The target, a YCII-related domain-containing protein from Bacillota: MLEKKHFALKAIPPRPTFQQDMTEDEREIMLRHFAYWTEQLRKGTVHVFGPVFDPSGGYGLAIIEVDSADQVQSMIANDPAVISGLLMEEFYPMRAILPERV

The starting design, a 94-residue minibinder: GEEEFDKAEELIEFLEKVAKKKGNKKFKKTVKLFKKILKKIEKDDDDDDFDDDFNEYFGDGDEEDRIEILLGMIEYYLSFYGDDEVKKFLEKYQ

Modelled complex:
């Protein structure tokens, strides 16, 4: 049985006020970014993702389940927000405790 | 499905009304984008009038999947606005 690995991904905006002052061009990139991660969610490689509204600076979060860190690097490289240079993304291994299937 | 399409259509029509009353230029432009996406999903064609930047992110899904993505995009976009009238309307569809 192939064991899956879990990673926490943090999407870092270009400035701490980004969630409050996005430009229209930035918003359009973020819509493509959202569509990209929604597809990963539907494929089952992402358990949950979304913006975190930290008062000291918002950021994006994704919980990823894949075979290797190399797959996470590929996901980052294909994210429209990373390609455009709008967001930086970093990730860390984590132990995921998930609900059992009923 | 047709139910989800109708939901998206109602939400976009509501947002157009809000944009006419209170919306700034950026909000109006984004609502027009959502309307274009919905029309493209309805036609189920690859017309180049639609911004190509979004086509590749809707490509593998059927109509229902594409409508779900559109609804999520609208909800995501609006999560950054504090308009109470919009928030109350969105609660209706949760």
């Amino acid at each position: 049985m192939l064991e899956k690995k879990h990673f926490a991904l943090k999407a870092i905006p270009p400035r701490p006020t980004f969630q409050q002052d996005m430009t229209e061009d930035e918003r359009e990139i973020m819509l493509r970014h959202f569509a990209y991660w929604t597809e990963q969610l539907r494929k089952g490689t992402v358990h949950v993702f979304g913006p975190v509204f930290d008062p000291s600076g918002g950021y994006g979060l994704a919980i990823i389940e894949v075979d290797s860190a190399d797959q996470v690097q590929s996901m980052i490289a294909n994210d429209p927000a990373v390609i455009s240079g709008l967001l930086m993304e970093e990730f860390y291994p984590m132990r995921a405790i998930l609900p059992e299937r009923v | 499905g047709e139910e989800e399409f109708d939901k998206a259509e109602e939400l976009i029509e509501f947002l157009e009304k809000v944009a006419k009353k209170k919306g700034n230029k950026k909000f109006k432009k984004t609502v027009k984008l959502f309307k274009k996406i919905l029309k493209k999903i309805e036609k189920d064609d690859d017309d180049d009038d639609f911004d190509d930047d979004f086509n590749e992110y809707f490509g593998d899904g059927d109509e229902e999947d594409r409508i779900e993505i559109l609804l999520g995009m609208i909800e995501y976009y609006l999560s950054f606005y504090g308009d109470d009238e919009v928030k109350k309307f969105l609660e209706k569809y949760q």

The site is mostly helical. Target M30, L31, F34 and P51 form a hydrophobic patch, flanked by charged E24, R27, R32 and R42. The binder meets it mainly with helices 2, 3 and 4.

All structures and binding effects here are computed, and only experiments could confirm them. Each binder mutant is built on and compared with the best design so far, the reference.

## Mutant 1

Q: Were the binder to carry D47F and I69F, how would it fare?

A: Likely better, and it becomes the reference. On helix 4, I69 only grazes the target, whereas F69 rests against target A35 and T38. Binder Y77 gains a hydrogen bond to target E24. Loop position 47 makes no lasting contact, though neither mutation is tested alone.

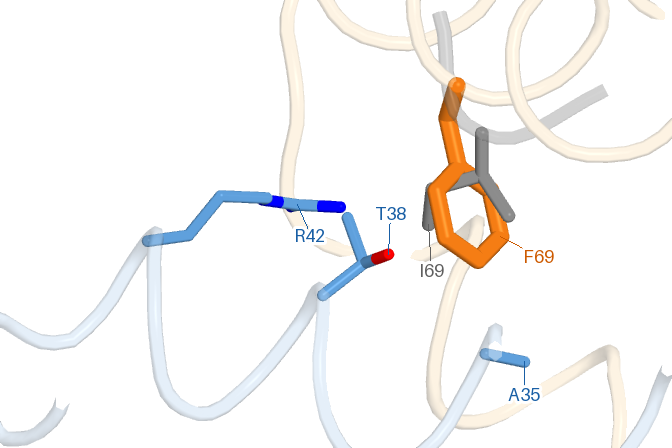
I69F, with the old side chain gray, the new one orange, and target A35, T38 and R42 blue. Only one of the repeated predictions is pictured each time, with dashes for its possible hydrogen bonds; the text counts only contacts that most of the models share.

## Mutant 2

Q: Up, down or flat: binding after E56K and G72K?

A: Flat, by prediction, so neither is kept. K72 reaches target F34, which glycine only skims, while position 56 stays clear. Extra contact need not pay.

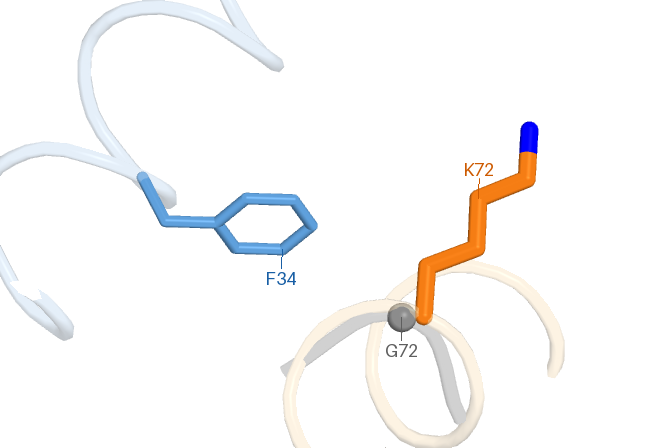
G72K beside target F34.

## Mutant 3

Q: Do G61A and M73I reduce affinity?

A: Yes, predicted affinity falls. In the reference, M73 lies against target L31 and F34, and loop G61 brushes target R42. Branched isoleucine may fit poorly, or the loop may need glycine, but the mutant cannot be placed reliably enough to tell.

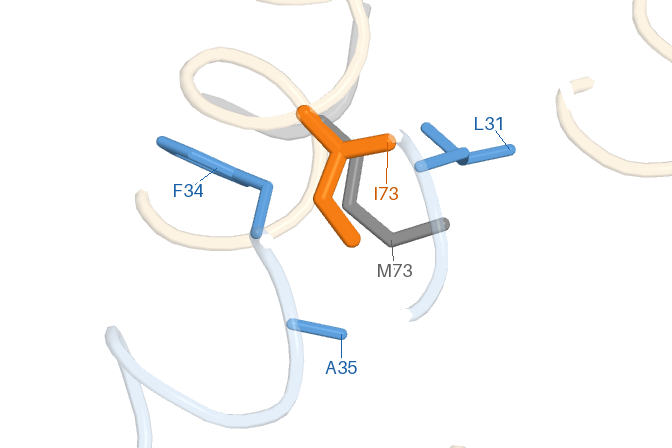
M73I with target L31, F34 and A35.

## Mutant 4

Q: We need a binder at least as good as the reference. Does F27A with G82P clear that bar?

A: Yes, it is predicted to surpass it, and both mutations are kept. Binder A27 now grazes target E24, and loop P82 brushes target Q20 as well as R27. Binder N24 gains a hydrogen bond to target E24, suggesting that this end settles closer.

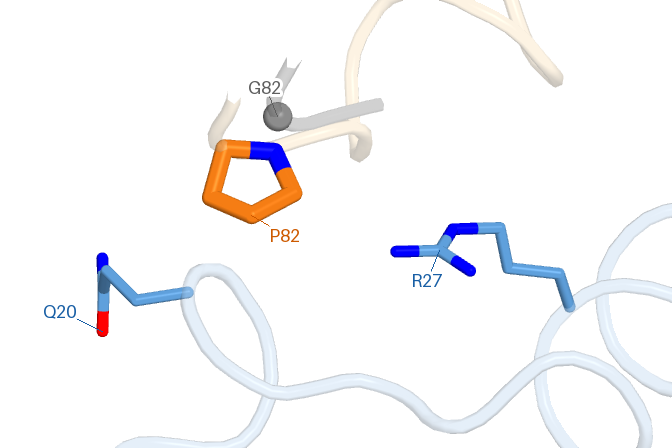
G82P near target Q20 and R27.

## Mutant 5

Q: Our budget covers only improvements. Does F34L with Y77F qualify?

A: It doesn't; predicted binding goes down. Both original rings contact target L31, and Y77 also hydrogen-bonds to target E24, which phenylalanine cannot do. With no trustworthy model of this complex, the cause stays open.

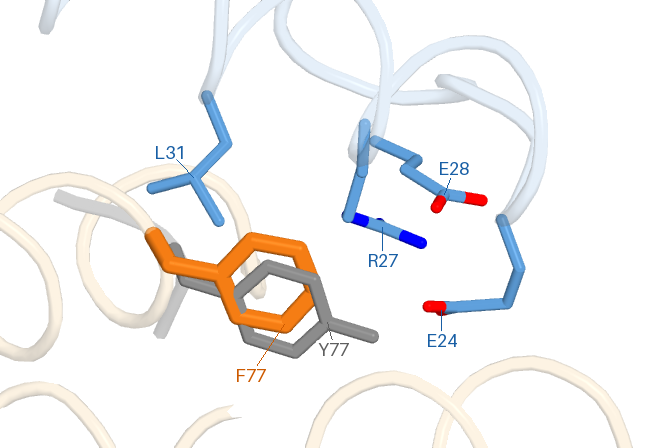
Y77F among target E24, R27, E28 and L31.

## Mutant 6

Q: How would the binder fare with T30V and D65G?

A: Likely worse than the reference. T30 and D65 give up light contacts with target L31 and R42, respectively, and binder Y57 and Y81 lose hydrogen bonds. Glycine may loosen helix 4, although the pairing obscures its share.

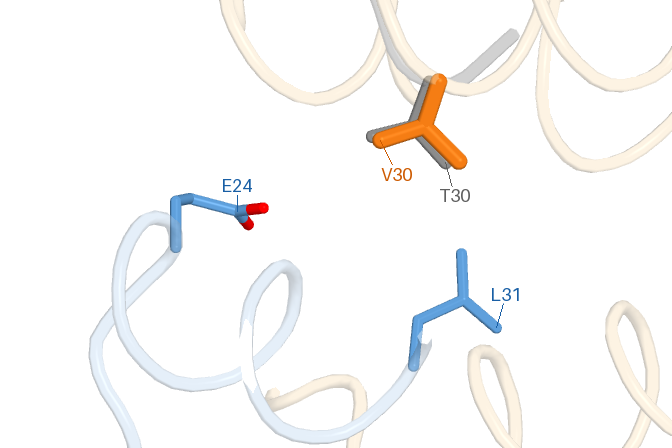
T30V with target E24 and L31.

## Mutant 7

Q: Is binding up, down or flat after K26R and Y76W?

A: Down, as computed. R26 retains the salt bridge to target D25. W76 keeps tyrosine's hydrophobic partners and adds a hydrogen bond to the backbone of target M30. Yet binder F80 and Y81 lose their hydrogen bonds, perhaps displaced by the added bulk.

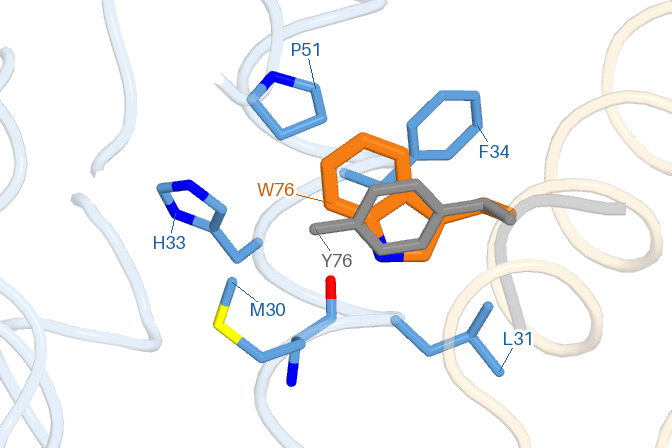
Y76W with target M30, L31, H33, F34 and P51.

## Mutant 8

Q: Do D65E and Y81Q lower affinity?

A: No, predicted affinity is about the same, and the reference stays. E65 brushes target R42 as aspartate does. Q81 loses tyrosine's hydrogen bond to target E24 and most of its contact with target R27. The contacts do not explain why this is tolerated.

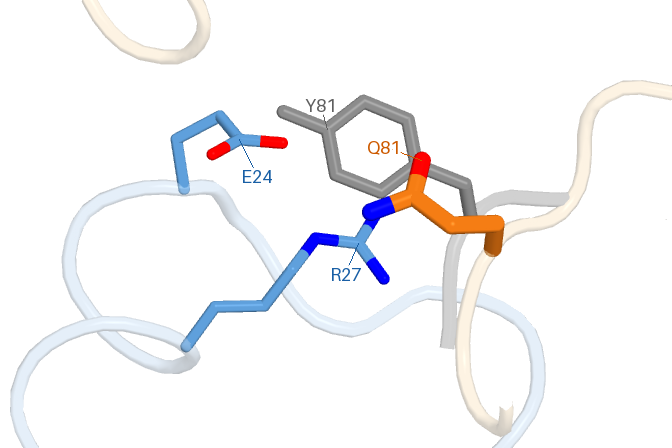
Y81Q beside target E24 and R27.

## Mutant 9

Q: Is a binder with N24V and K26R at least as good as the reference?

A: Yes, it likely matches it, without replacing it. V24 cannot make asparagine's hydrogen bond to target E24, and position 26 loses its salt bridge to target D25. Such polar links may earn little because water competes for them.

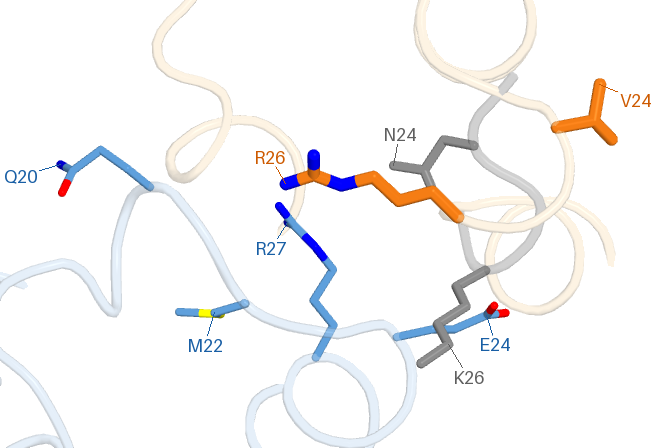
K26R and N24V near target Q20, M22, E24 and R27, with the old binder laid onto the new pose.

## Mutant 10

Q: If only stronger binding earns a place, does F34Y with G72S qualify?

A: It doesn't; modelled binding drops. Binder Y34 largely loses phenylalanine's contact with target L31, while S72 gains contact with target F34. A hydroxyl may be unwelcome beside that leucine.

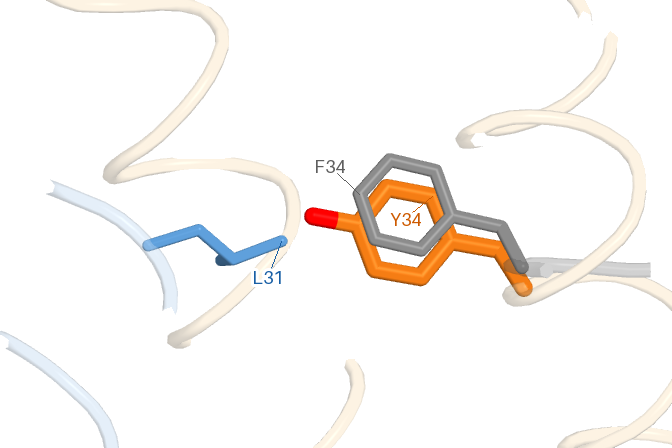
Binder F34Y beside target L31.

## Mutant 11

Q: Were the binder to carry K29I and F34Y, how would it compare?

A: Likely far worse. In the reference, K29 has no stable target contact and binder F34 meets target L31; the mutant finds no dependable placement. Two setbacks make F34Y a suspect, but neither isolates it.

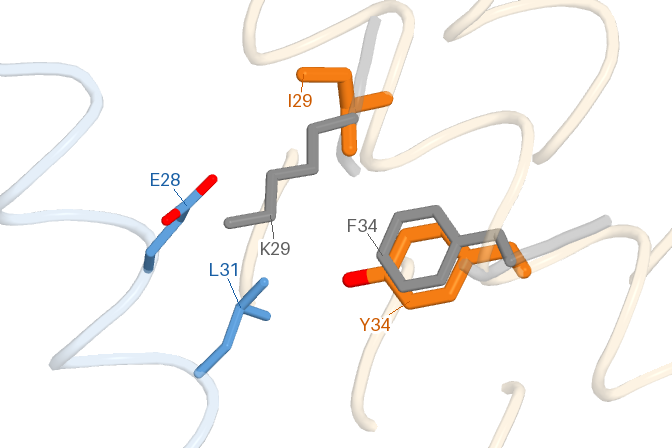
F34Y and K29I with target E28 and L31.

## Mutant 12

Q: Up, down or flat with K26E and Y77F?

A: Down, in the prediction. Reversing the charge at 26 trades a salt bridge with target D25 for one with target R27, but sets an acid beside target E24. F77 loses tyrosine's hydrogen bond to target E24 and its contact with target L31. Either mutation could be costly.

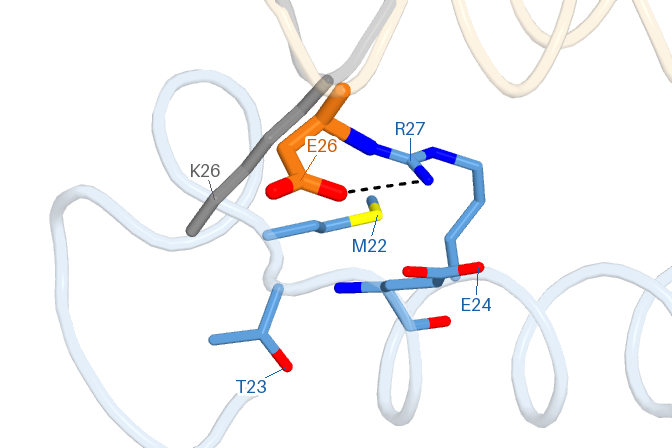
K26E near target M22, T23, E24 and R27, with the old binder overlaid on the new pose.

## Mutant 13

Q: Do A27G and Y77E reduce affinity?

A: Yes, they are expected to. G27 loses a faint touch on target E24. E77 forms a salt bridge with target R27 but surrenders tyrosine's contacts with target E24 and L31, and binder M73 also leaves that leucine. The charge pair apparently cannot repay these losses.

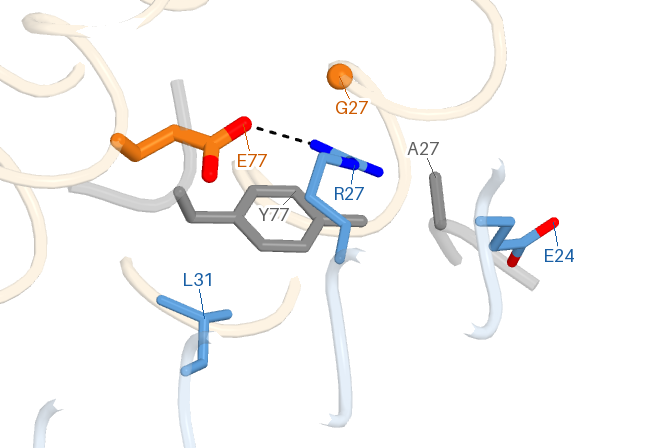
Y77E and A27G with target E24, R27 and L31.

## Mutant 14

Q: Does D53L with G72K clear the bar set by the reference?

A: Yes, it is predicted to exceed it, and becomes the reference. On helix 3, L53 exchanges aspartate's salt bridge with target R32 for packing against target Y36, while K72 only skims target F34. G72K's earlier flat result points toward leucine's nonpolar contact, but that mutant has a different background and partner mutation.

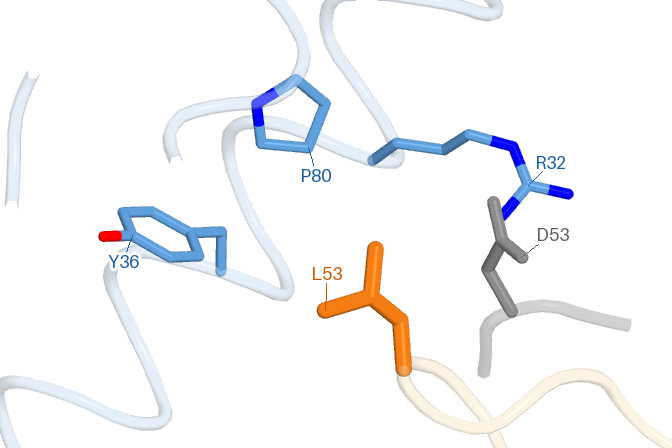
D53L with target R32, Y36 and P80.

## Mutant 15

Q: On a budget for improvements alone, does M73L with F80E qualify?

A: It doesn't; predicted binding falls sharply, and no reliable complex emerges. In the reference, M73 contacts target L31, while F80 nestles against target M22 and P51. A charge in that nonpolar spot is plausibly expensive, though M73L may contribute.

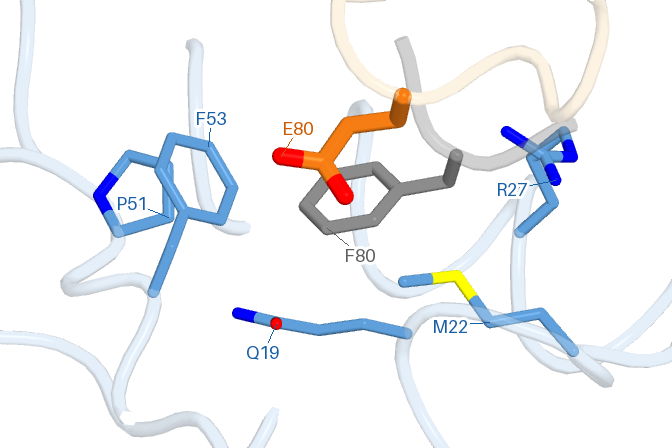
F80E among target Q19, M22, R27, P51 and F53.

## Mutant 16

Q: How would the binder fare with F54M and F69Y?

A: Likely better than the reference, so both are kept. M54 gives up phenylalanine's contacts with target L31, R32 and A35, while Y69 still lies against target R42. Binder N24 regains a hydrogen bond to target E24, lost in mutant 14, but the contacts do not clearly explain the gain.

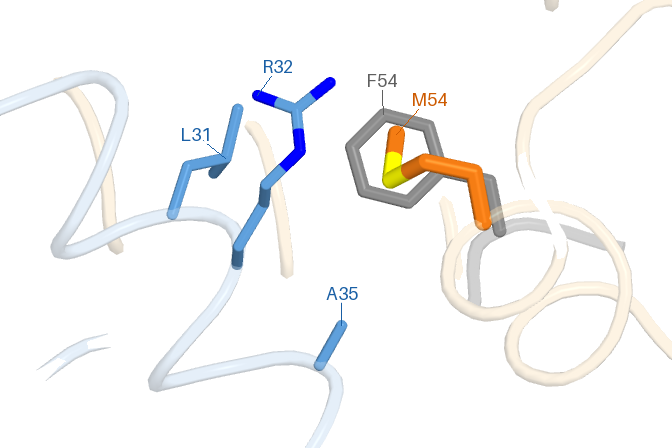
F54M with target L31, R32 and A35.

## What the target wants

Mutant 16 is the best overall, predicted to bind far better than the start. It carries F27A, D47F, D53L, F54M, I69Y, G72K and G82P.

Its sequence: GEEEFDKAEELIEFLEKVAKKKGNKKAKKTVKLFKKILKKIEKDDDFDDFDDLMNEYFGDGDEEDRIEYLLKMIEYYLSFYPDDEVKKFLEKYQ

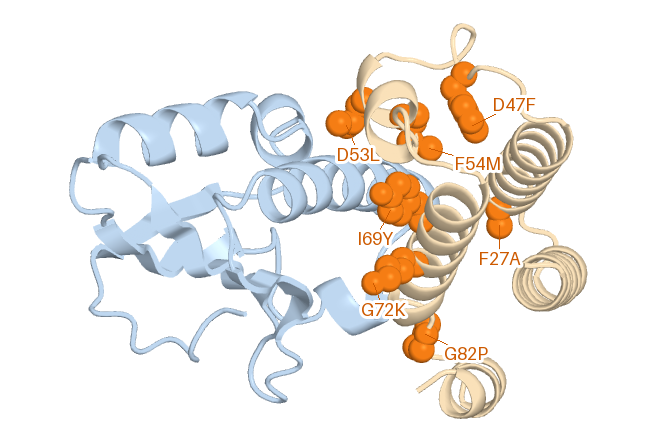
The final complex, with the target pale blue, the binder pale orange and side chains that differ from the start as orange spheres.

The predictions favor a nonpolar centre: binder F34 and M73 on target L31, binder Y76 on target M30, F34 and P51, and binder F80 on target M22 and P51. They favor tyrosine at binder 77, whose ring meets target R27 and L31 while it hydrogen-bonds to target E24. Further along, they favor binder L53 against target R32, A35 and Y36, and aromatic rings at binder 57 and 69 against target R42. Binder A27 and P82 are favored together, while polar contacts from binder 24, 26 and 81 appear more negotiable.

Because mutations come in pairs, the warnings are inferences. The predictions discourage acids at binder 77 or 80, extra bulk at 76, and replacing binder F34 or M73. A new hydrogen bond or salt bridge should be weighed against the contacts it displaces.